The target was subunit C of bacterial NADH-quinone oxidoreductase, the respiratory enzyme also known as complex I.

Target sequence: MSNVTRERVTAQFGDKILATTEHFGELAFVIDKSTIVALARFLRDDVALKYVHLSDITATDWPQREKRFEVIYHLYSYDLTEYVRFKVHVADKESVPTLTGEWDTANWLEREVFDLFGVPFDGHPDLRRILLWDEFEGHPLRKDYPLTYETPQFTYNKDLPPEVIK

The starting design was a minibinder of 82 residues: GEEELKKIIKYALDLAKEIKKETEDLDENGTLYKQDIFDKDGNAKYRIRIIKVGKEVWLFVLVRDEKSKDPFDFYLYFFIIN

Folding the sequences together gives this model.
């Protein structure tokens, strides 16, 4: 973990940083969704930080919470040789601003989160399912996704793996 | 080409079967594995995603459509691991 990241982010954003955590040397900031774009830009562009690589966007589901989804952004700095994360919490159907204006790779990563959890991304140029097909019902990484599931009409038979397809 | 794709799919299937064995005790949905495989220019050519849905393990293998102008066009191979 780099003390420079904590110091510069705290100085720049002040009380907009709702919490700071550190686990196994990996720093994470908790913010409101309104701060996502500004924080991402700062982490990328600050001359001492240069977290230029958006390596992943992931999510977790906490169904007991009003803001049930935690969306997690993973950035990497080649100069610091470190990762940093920031996290936002949103309710079901509450949108998160897109980062596709900042990184092309956000396009795919946001579609994965949308597909698997159902979190919408405001301003995404083409927000649609990417892993599952359009007719698929539901979002399989939600904790309340049914234990039995139904595959669409063109899904492979689950008793026979598709590796027998030519 | 087609031979490389067959090797990637075989690799992904073997990996998903191992992960299914290792995660049989888990009863929560979640991402079990993510891997991107890049070409020499640093562009993702294959993407592997393995997720847990109930007792099942689902495998996605995404293959870039190199002839498409859209960098986000891909072919999907989808498997439910027995």
């Amino acid at each position: 973990m780099s003390n420079v990241t904590r110091e510069r982010v705290t100085a720049q954003f002040g009380d907009k940083i709702l919490a700071t955590t550190e686990h196994f040397g990996e720093l994470a900031f908790v913010i409101d969704k309104s701060t996502i774009v500004a924080l991402a830009r700062f982490l990328r562009d600050d001359v001492a930080l240069k977290y230029v690589h958006l390596s992943d966007i992931t999510a977790t589901d906490w169904p007991q919470r009003e803001k049930r989804f935690e969306v997690i952004y993973h950035l990497y700095s080649y100069d610091l040789t470190e990762y940093v994360r920031f996290k936002v919490h949103v309710a079901d159907k509450e949108s998160v601003p897109t980062l596709t204006g900042e990184w092309d790779t956000a396009n795919w990563l946001e579609r994965e989160v949308f597909d698997l959890f159902g979190v919408p991304f405001d301003g995404h140029p083409d927000l649609r399912r990417i892993l599952l097909w359009d007719e698929f019902e539901g979002h399989p990484l939600r904790k309340d996704y049914p234990l039995t599931y139904e595959t669409p009409q063109f899904t492979y038979n689950k008793d026979l793996p598709p590796e027998v397809i030519k | 080409g087609e031979e490389e794709l067959k090797k990637i799919i075989k690799y992904a299937l073997d990996l998903a079967k191992e992960i299914k064995k290792e995660t049989e005790d888990l009863d929560e949905n979640g991402t079990l594995y993510k891997q991107d495989i890049f070409d020499k220019d640093g562009n993702a050519k294959y993407r592997i995603r393995i997720i847990k849905v109930g007792k099942e393990v689902w495998l996605f293998v995404l293959v870039r459509d190199e002839k498409s102008k859209d960098p986000f066009d891909f072919y999907l191979y989808f498997f439910i691991i027995n």

The site on the target comprised a helical stretch bearing W108 and E112, the strand residue D56, and a long run of loops. These loops offered nonpolar side chains such as L131, L132, W133, F136, P140 and L141, together with the charged K143. The binder faced them mainly with its four strands. All structures and rankings described here were computed, and none was confirmed by experiment. Each candidate was compared with the parent sequence, meaning the highest-ranking design up to that point.

Candidate 1 changed F to I at position 74 and F to A at position 79, and ranked about level with the parent sequence. Both positions lay in the binder's fourth strand. I74 preserved the packing of F74 against target W108, reached I130 and formed a backbone hydrogen bond with K158, while A79 gave up the contact with target P162. The binder shifted, gaining contacts with W108 and losing some around L141 and R142, so gains and losses may have cancelled. Neither substitution was retained.

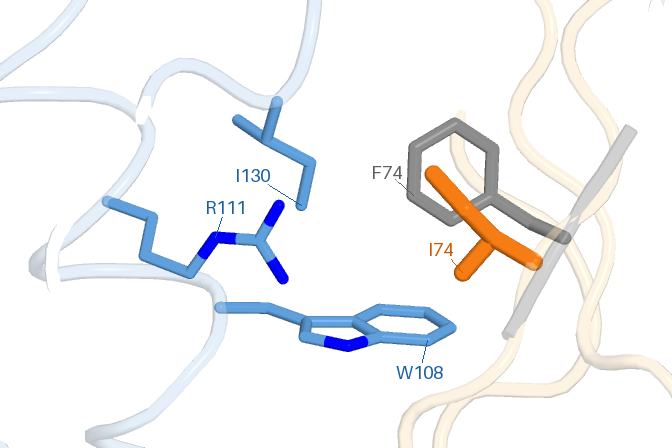
F to I at binder position 74, near W108, R111 and I130, with the old side chain in gray, the new one in orange and target residues in blue. The close-ups each come from a single predicted structure, whose polar contacts are dashed; the text counts only contacts that most of the models share.

Candidate 2, F to H at position 79, left the ranking essentially unchanged. The more polar ring lay against target T155 instead of P162, and binder F78 picked up T151. The original contact between phenylalanine and proline therefore appeared replaceable, and the parent sequence stayed as it was.

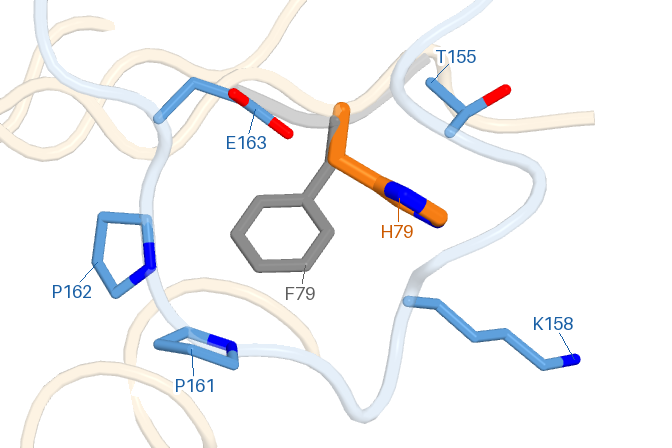
F to H at binder position 79, with target T155, K158, P161, P162 and E163.

In candidate 3, F to W at position 74 and N to H at position 82 made no appreciable difference to the ranking. The larger ring at 74 rested on target I130 rather than W108, and in the shifted pose binder F79 took over from F78 against W133. The terminal residue 82 had no stable contact in either form. Position 74 seemed to tolerate nonpolar side chains of different sizes, but the pair was not kept.

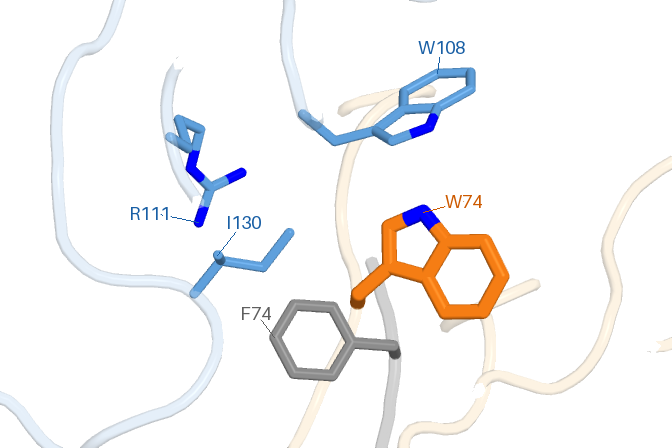
F to W at binder position 74, with target W108, R111 and I130.

Candidate 4 combined R to K at position 47 with F to E at position 60 and ranked lower. In the second strand, K47 still leaned on target W108 as the arginine had. In the third, F60 had covered target L131 and L132, whereas E60 reached only L131. Binder N29 and I51 also lost their hold on target L141. A carboxylate is a poor partner for leucines, which made position 60 the likelier cause, although it was not tested alone.

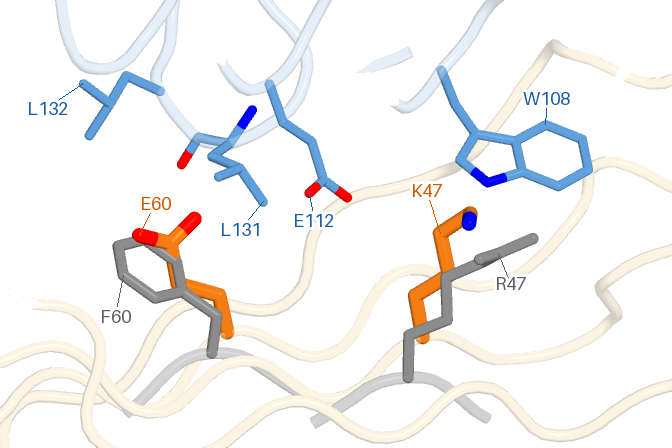
F to E at binder position 60 and R to K at position 47, with target W108, E112, L131 and L132.

With E to R at position 56 and L to F at position 76, candidate 5 fell below the parent sequence. E56, in the third strand, had packed against target Y149 and hydrogen-bonded to it, while R56 made only a bond to its backbone. L76, in the fourth strand, had merely grazed target L131, and F76 extended to W133 and Y156. The added aromatic packing thus came with no net benefit, perhaps because the ring was too bulky or because the packing on Y149 was lost.

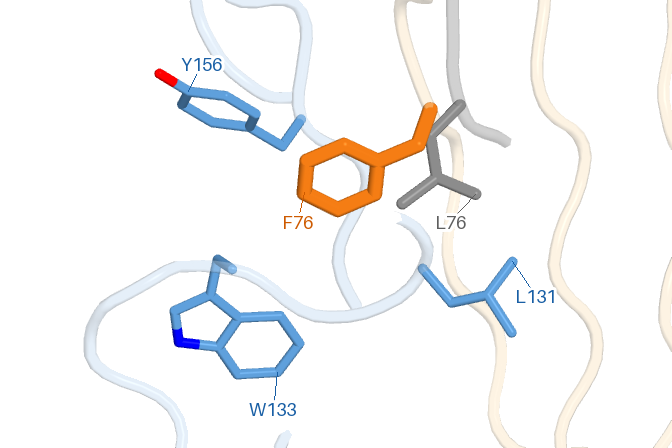
L to F at binder position 76, with target L131, W133 and Y156.

Candidate 6 carried L to Y at position 62 and P to V at position 71, and it too ranked lower. L62, in the third strand, had sat against target W108 and L131. Tyrosine kept these partners, added I130 and hydrogen-bonded to the L131 backbone, but the distant salt bridge from binder E28 to target K143 disappeared. Loop position 71 made no lasting contact before or after. The larger ring may have disturbed the fit, or removing the proline may have loosened the loop.

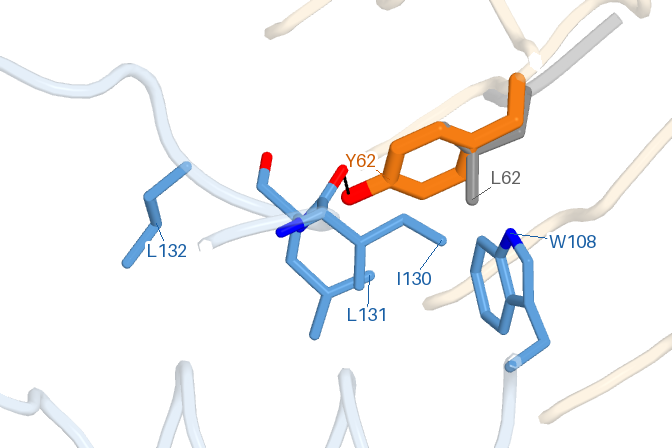
L to Y at binder position 62, with target W108, I130, L131 and L132.

Candidate 7 paired E to R at position 56 with F to G at position 72 and ranked on a par with the parent sequence. This time R56 had no persistent target contact. Glycine removed the loop's packing against target N107 and W108 but formed a backbone hydrogen bond with R111. Elsewhere, binder I51 gained target L116, and N29 lost its bond to R142. Neither E56 nor F72 appeared essential, which pointed tentatively to F76 as the problem in candidate 5. The parent sequence was unchanged.

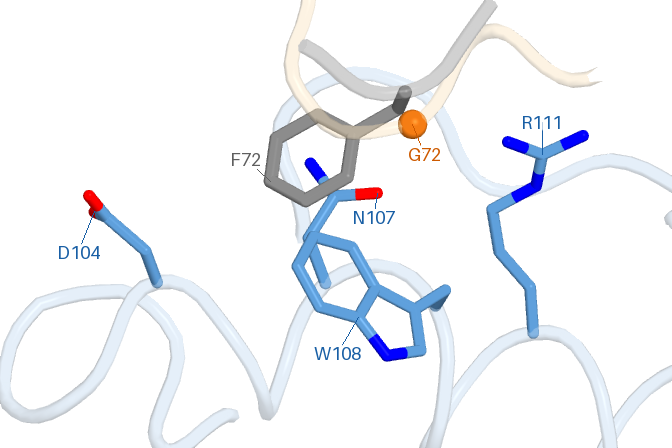
F to G at binder position 72, with target D104, N107, W108 and R111.

L to F at position 62 and F to M at position 79 gave candidate 8 a lower rank. Like the tyrosine before it, F62 contacted target W108, I130 and L131. M79 moved from P162 to T155 and Y156, while binder Y77 reached P162 and W58 reached T151. These extra contacts did not explain the decline. Both aromatic replacements of L62 had now accompanied a drop, suggesting that leucine fitted better, though each came with a second substitution.

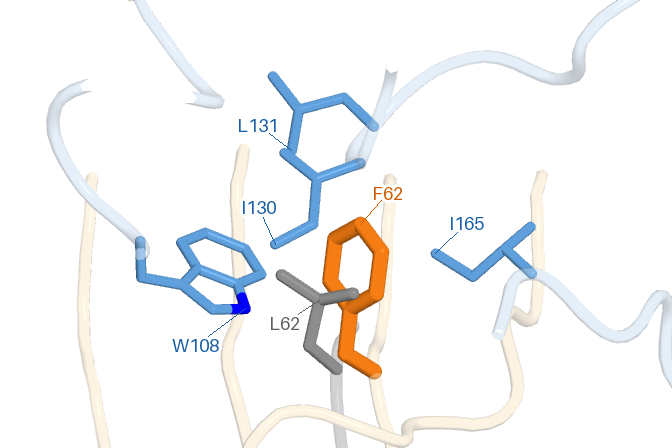
L to F at binder position 62, with target W108, I130, L131 and I165.

Candidate 9, E to D at position 28, ranked much the same as the parent sequence and was not adopted. This first-strand residue formed a salt bridge with target K143 in both forms. The flexible lysine could presumably accommodate the shorter acid.

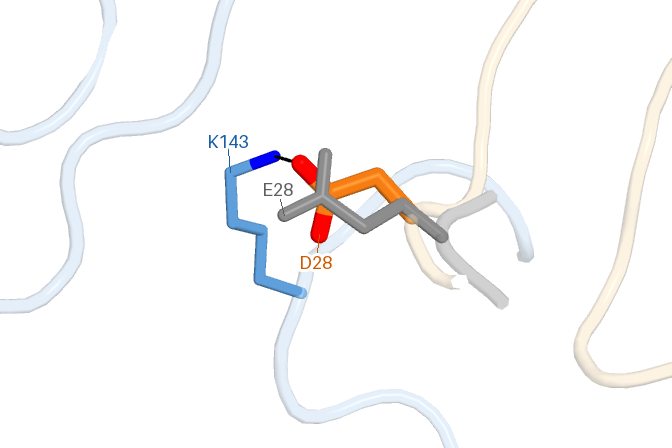
E to D at binder position 28, with target K143.

The charge reversal in candidate 10, K to E at position 17, had no clear effect on rank. The residue lay in the binder's helix and had no stable target contact with either charge. Binder F78 gained a contact with target F154, but the substitution was not carried forward.

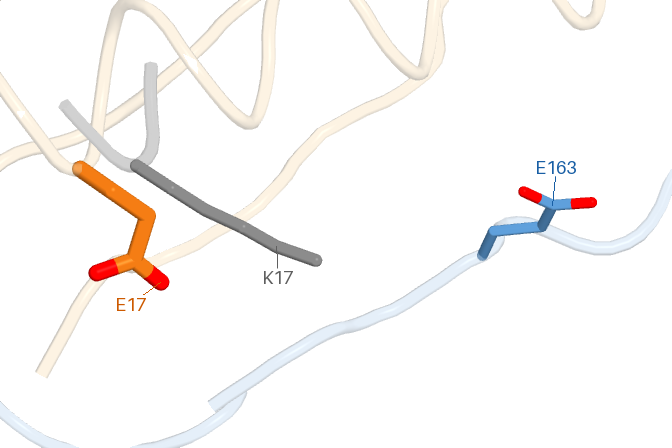
K to E at binder position 17, with target E163.

Candidate 11 introduced N to Y at position 29 and F to I at position 79, and ranked higher. N29, in the first strand, had touched target L141 and hydrogen-bonded to the backbone of P140 and R142. Y29 packed against L141 and K143 and bonded to the backbone of Y145, a plausible use of a broad ring with a polar tip. The salt bridge between binder E28 and K143 was lost. I79 only brushed target F154, leaving P162 to binder Y77. Since earlier changes at 79 had brought no gain, the tyrosine was the likelier contributor, but it was not isolated. Both substitutions entered the parent sequence.

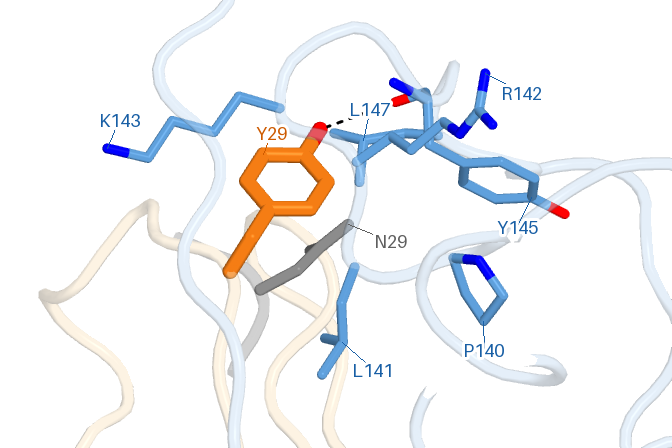
N to Y at binder position 29, with target P140, L141, R142, K143, Y145 and L147.

A lower rank followed in candidate 12, which changed R to K at position 49 and D to G at position 70. In the second strand, lysine kept the salt bridge to target E112 and the contact with L131, but no longer packed against E112 as arginine had. Binder R47 formed its own bridge to E112. In the loop, glycine removed a salt bridge to target R128, along with an unfavorable approach to D126. Either the lost packing or the lost ion pair could have been responsible.

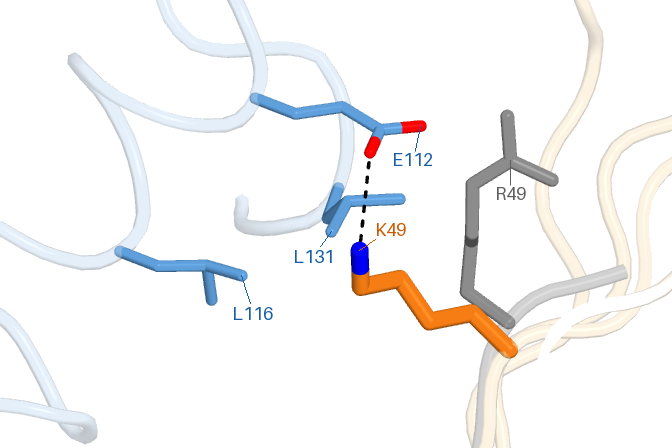
R to K at binder position 49, with target E112, L116 and L131.

The single substitution in candidate 13, L to V at position 76, raised the ranking and was carried forward. In the parent sequence L76 had packed against target I165, whereas valine only skimmed I130 and L131. Contacts from binder R49 to target L131 and from Y77 to P162 also lapsed, so the contacts offered no direct explanation. Valine is well suited to strands, and its small size may have eased the fit, consistent with the decline seen when phenylalanine was present here.

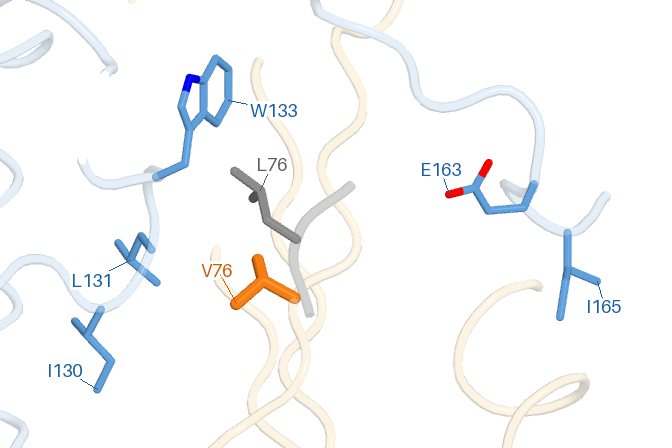
L to V at binder position 76, with target I130, L131, W133, E163 and I165.

Candidate 14, with F to D at position 72 and F to R at position 78, ranked above the parent sequence. D72 stayed against target W108 but let go of N107. In the fourth strand, R78 retained the packing of F78 on target L132 and W133, added F154 and hydrogen-bonded to the L131 backbone. Arginine can lay its long chain along nonpolar groups while its tip donates hydrogen bonds, which may have suited this loop. The binder repositioned, bringing W58 and F60 onto target F154 and moving L62 from I130 to W108, while binder D73 lost a salt bridge to R128. Both substitutions were kept, and their separate effects remained unknown.

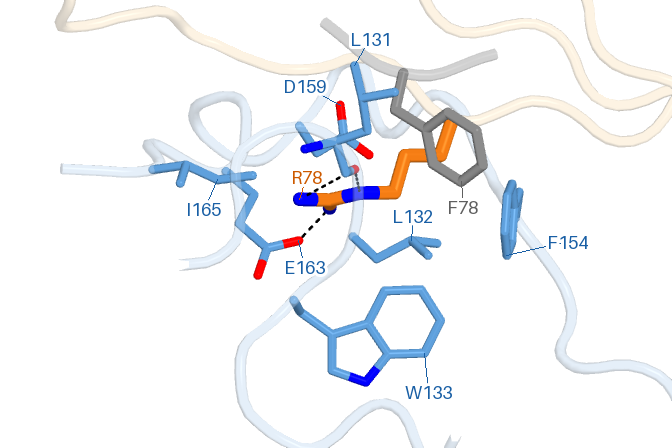
F to R at binder position 78, with target L131, L132, W133, F154, D159, E163 and I165.

For candidate 15, G to A at position 54, the ranking held steady. The added methyl group turned a glancing contact between this binder loop and target L147 into a packing contact. That was apparently too small a gain to matter, and the glycine remained.

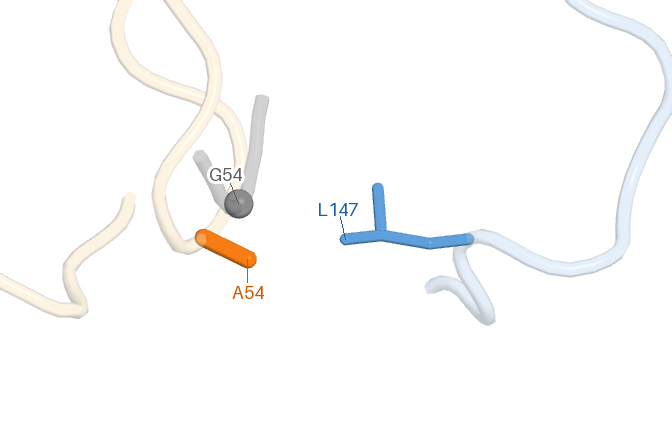
G to A at binder position 54, with target L147.

Candidate 16 changed W to Y at position 58 and D to E at position 72, and ranked far lower. W58, in the third strand, had spanned target F136, P140, Y145 and F154. The smaller tyrosine held only F136 of these and picked up W133, and neighboring binder F60 lost F154 as well. E72 touched W108 just as D72 had. New contacts from binder I51 to target L116 and from Y75 to E163 did not compensate. Loss of the broad indole ring was the most plausible cause, although the two substitutions were not separated.

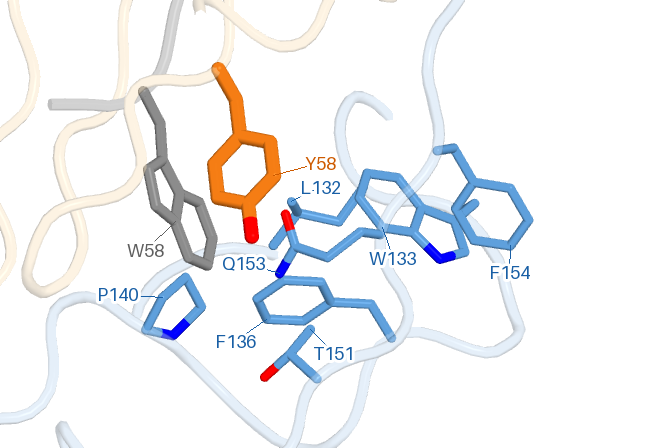
W to Y at binder position 58, with target L132, W133, F136, P140, T151, Q153 and F154.

The best design overall was candidate 14, which ranked far higher than the starting design and had a confidently predicted interface. It carried N to Y at position 29, F to D at position 72, L to V at position 76, F to R at position 78 and F to I at position 79.

Final sequence: GEEELKKIIKYALDLAKEIKKETEDLDEYGTLYKQDIFDKDGNAKYRIRIIKVGKEVWLFVLVRDEKSKDPDDFYVYRIIIN

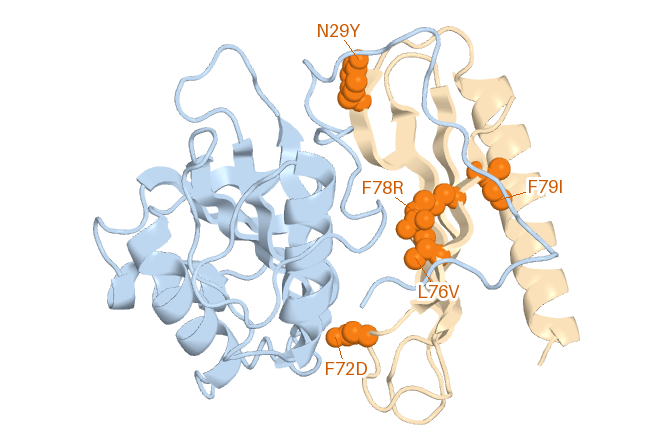
The whole final complex, with the target in pale blue, the binder in pale orange and side chains that differ from the starting design as orange spheres.

Taken together, the predictions favored a sheet with large nonpolar side chains facing the target's loops: tryptophan at binder position 58 across F136, P140, Y145 and F154, and phenylalanine at 60 over L131, L132 and F154. Binder I51 and V53 extended this surface to target L141, P140 and Y145, while R47, L62, D72 and F74 surrounded target W108. The higher-ranking designs added side chains that combined packing with hydrogen bonding, namely tyrosine at 29 beside target L141 to K143 and arginine at 78 beside L131 to W133, as well as a compact valine at 76. Positive charges at binder K34 and R49 met the target's acidic D56 and E112.

Binder positions 17, 28, 54, 74 and 79 appeared tolerant of the changes tried. On the evidence of paired substitutions, the predictions argued against a smaller ring at 58, an acid at 60, aromatic bulk at 62 or 76, and shortening R49 while removing D70. They favored a suitable size and chemistry at each position over simply adding contacts.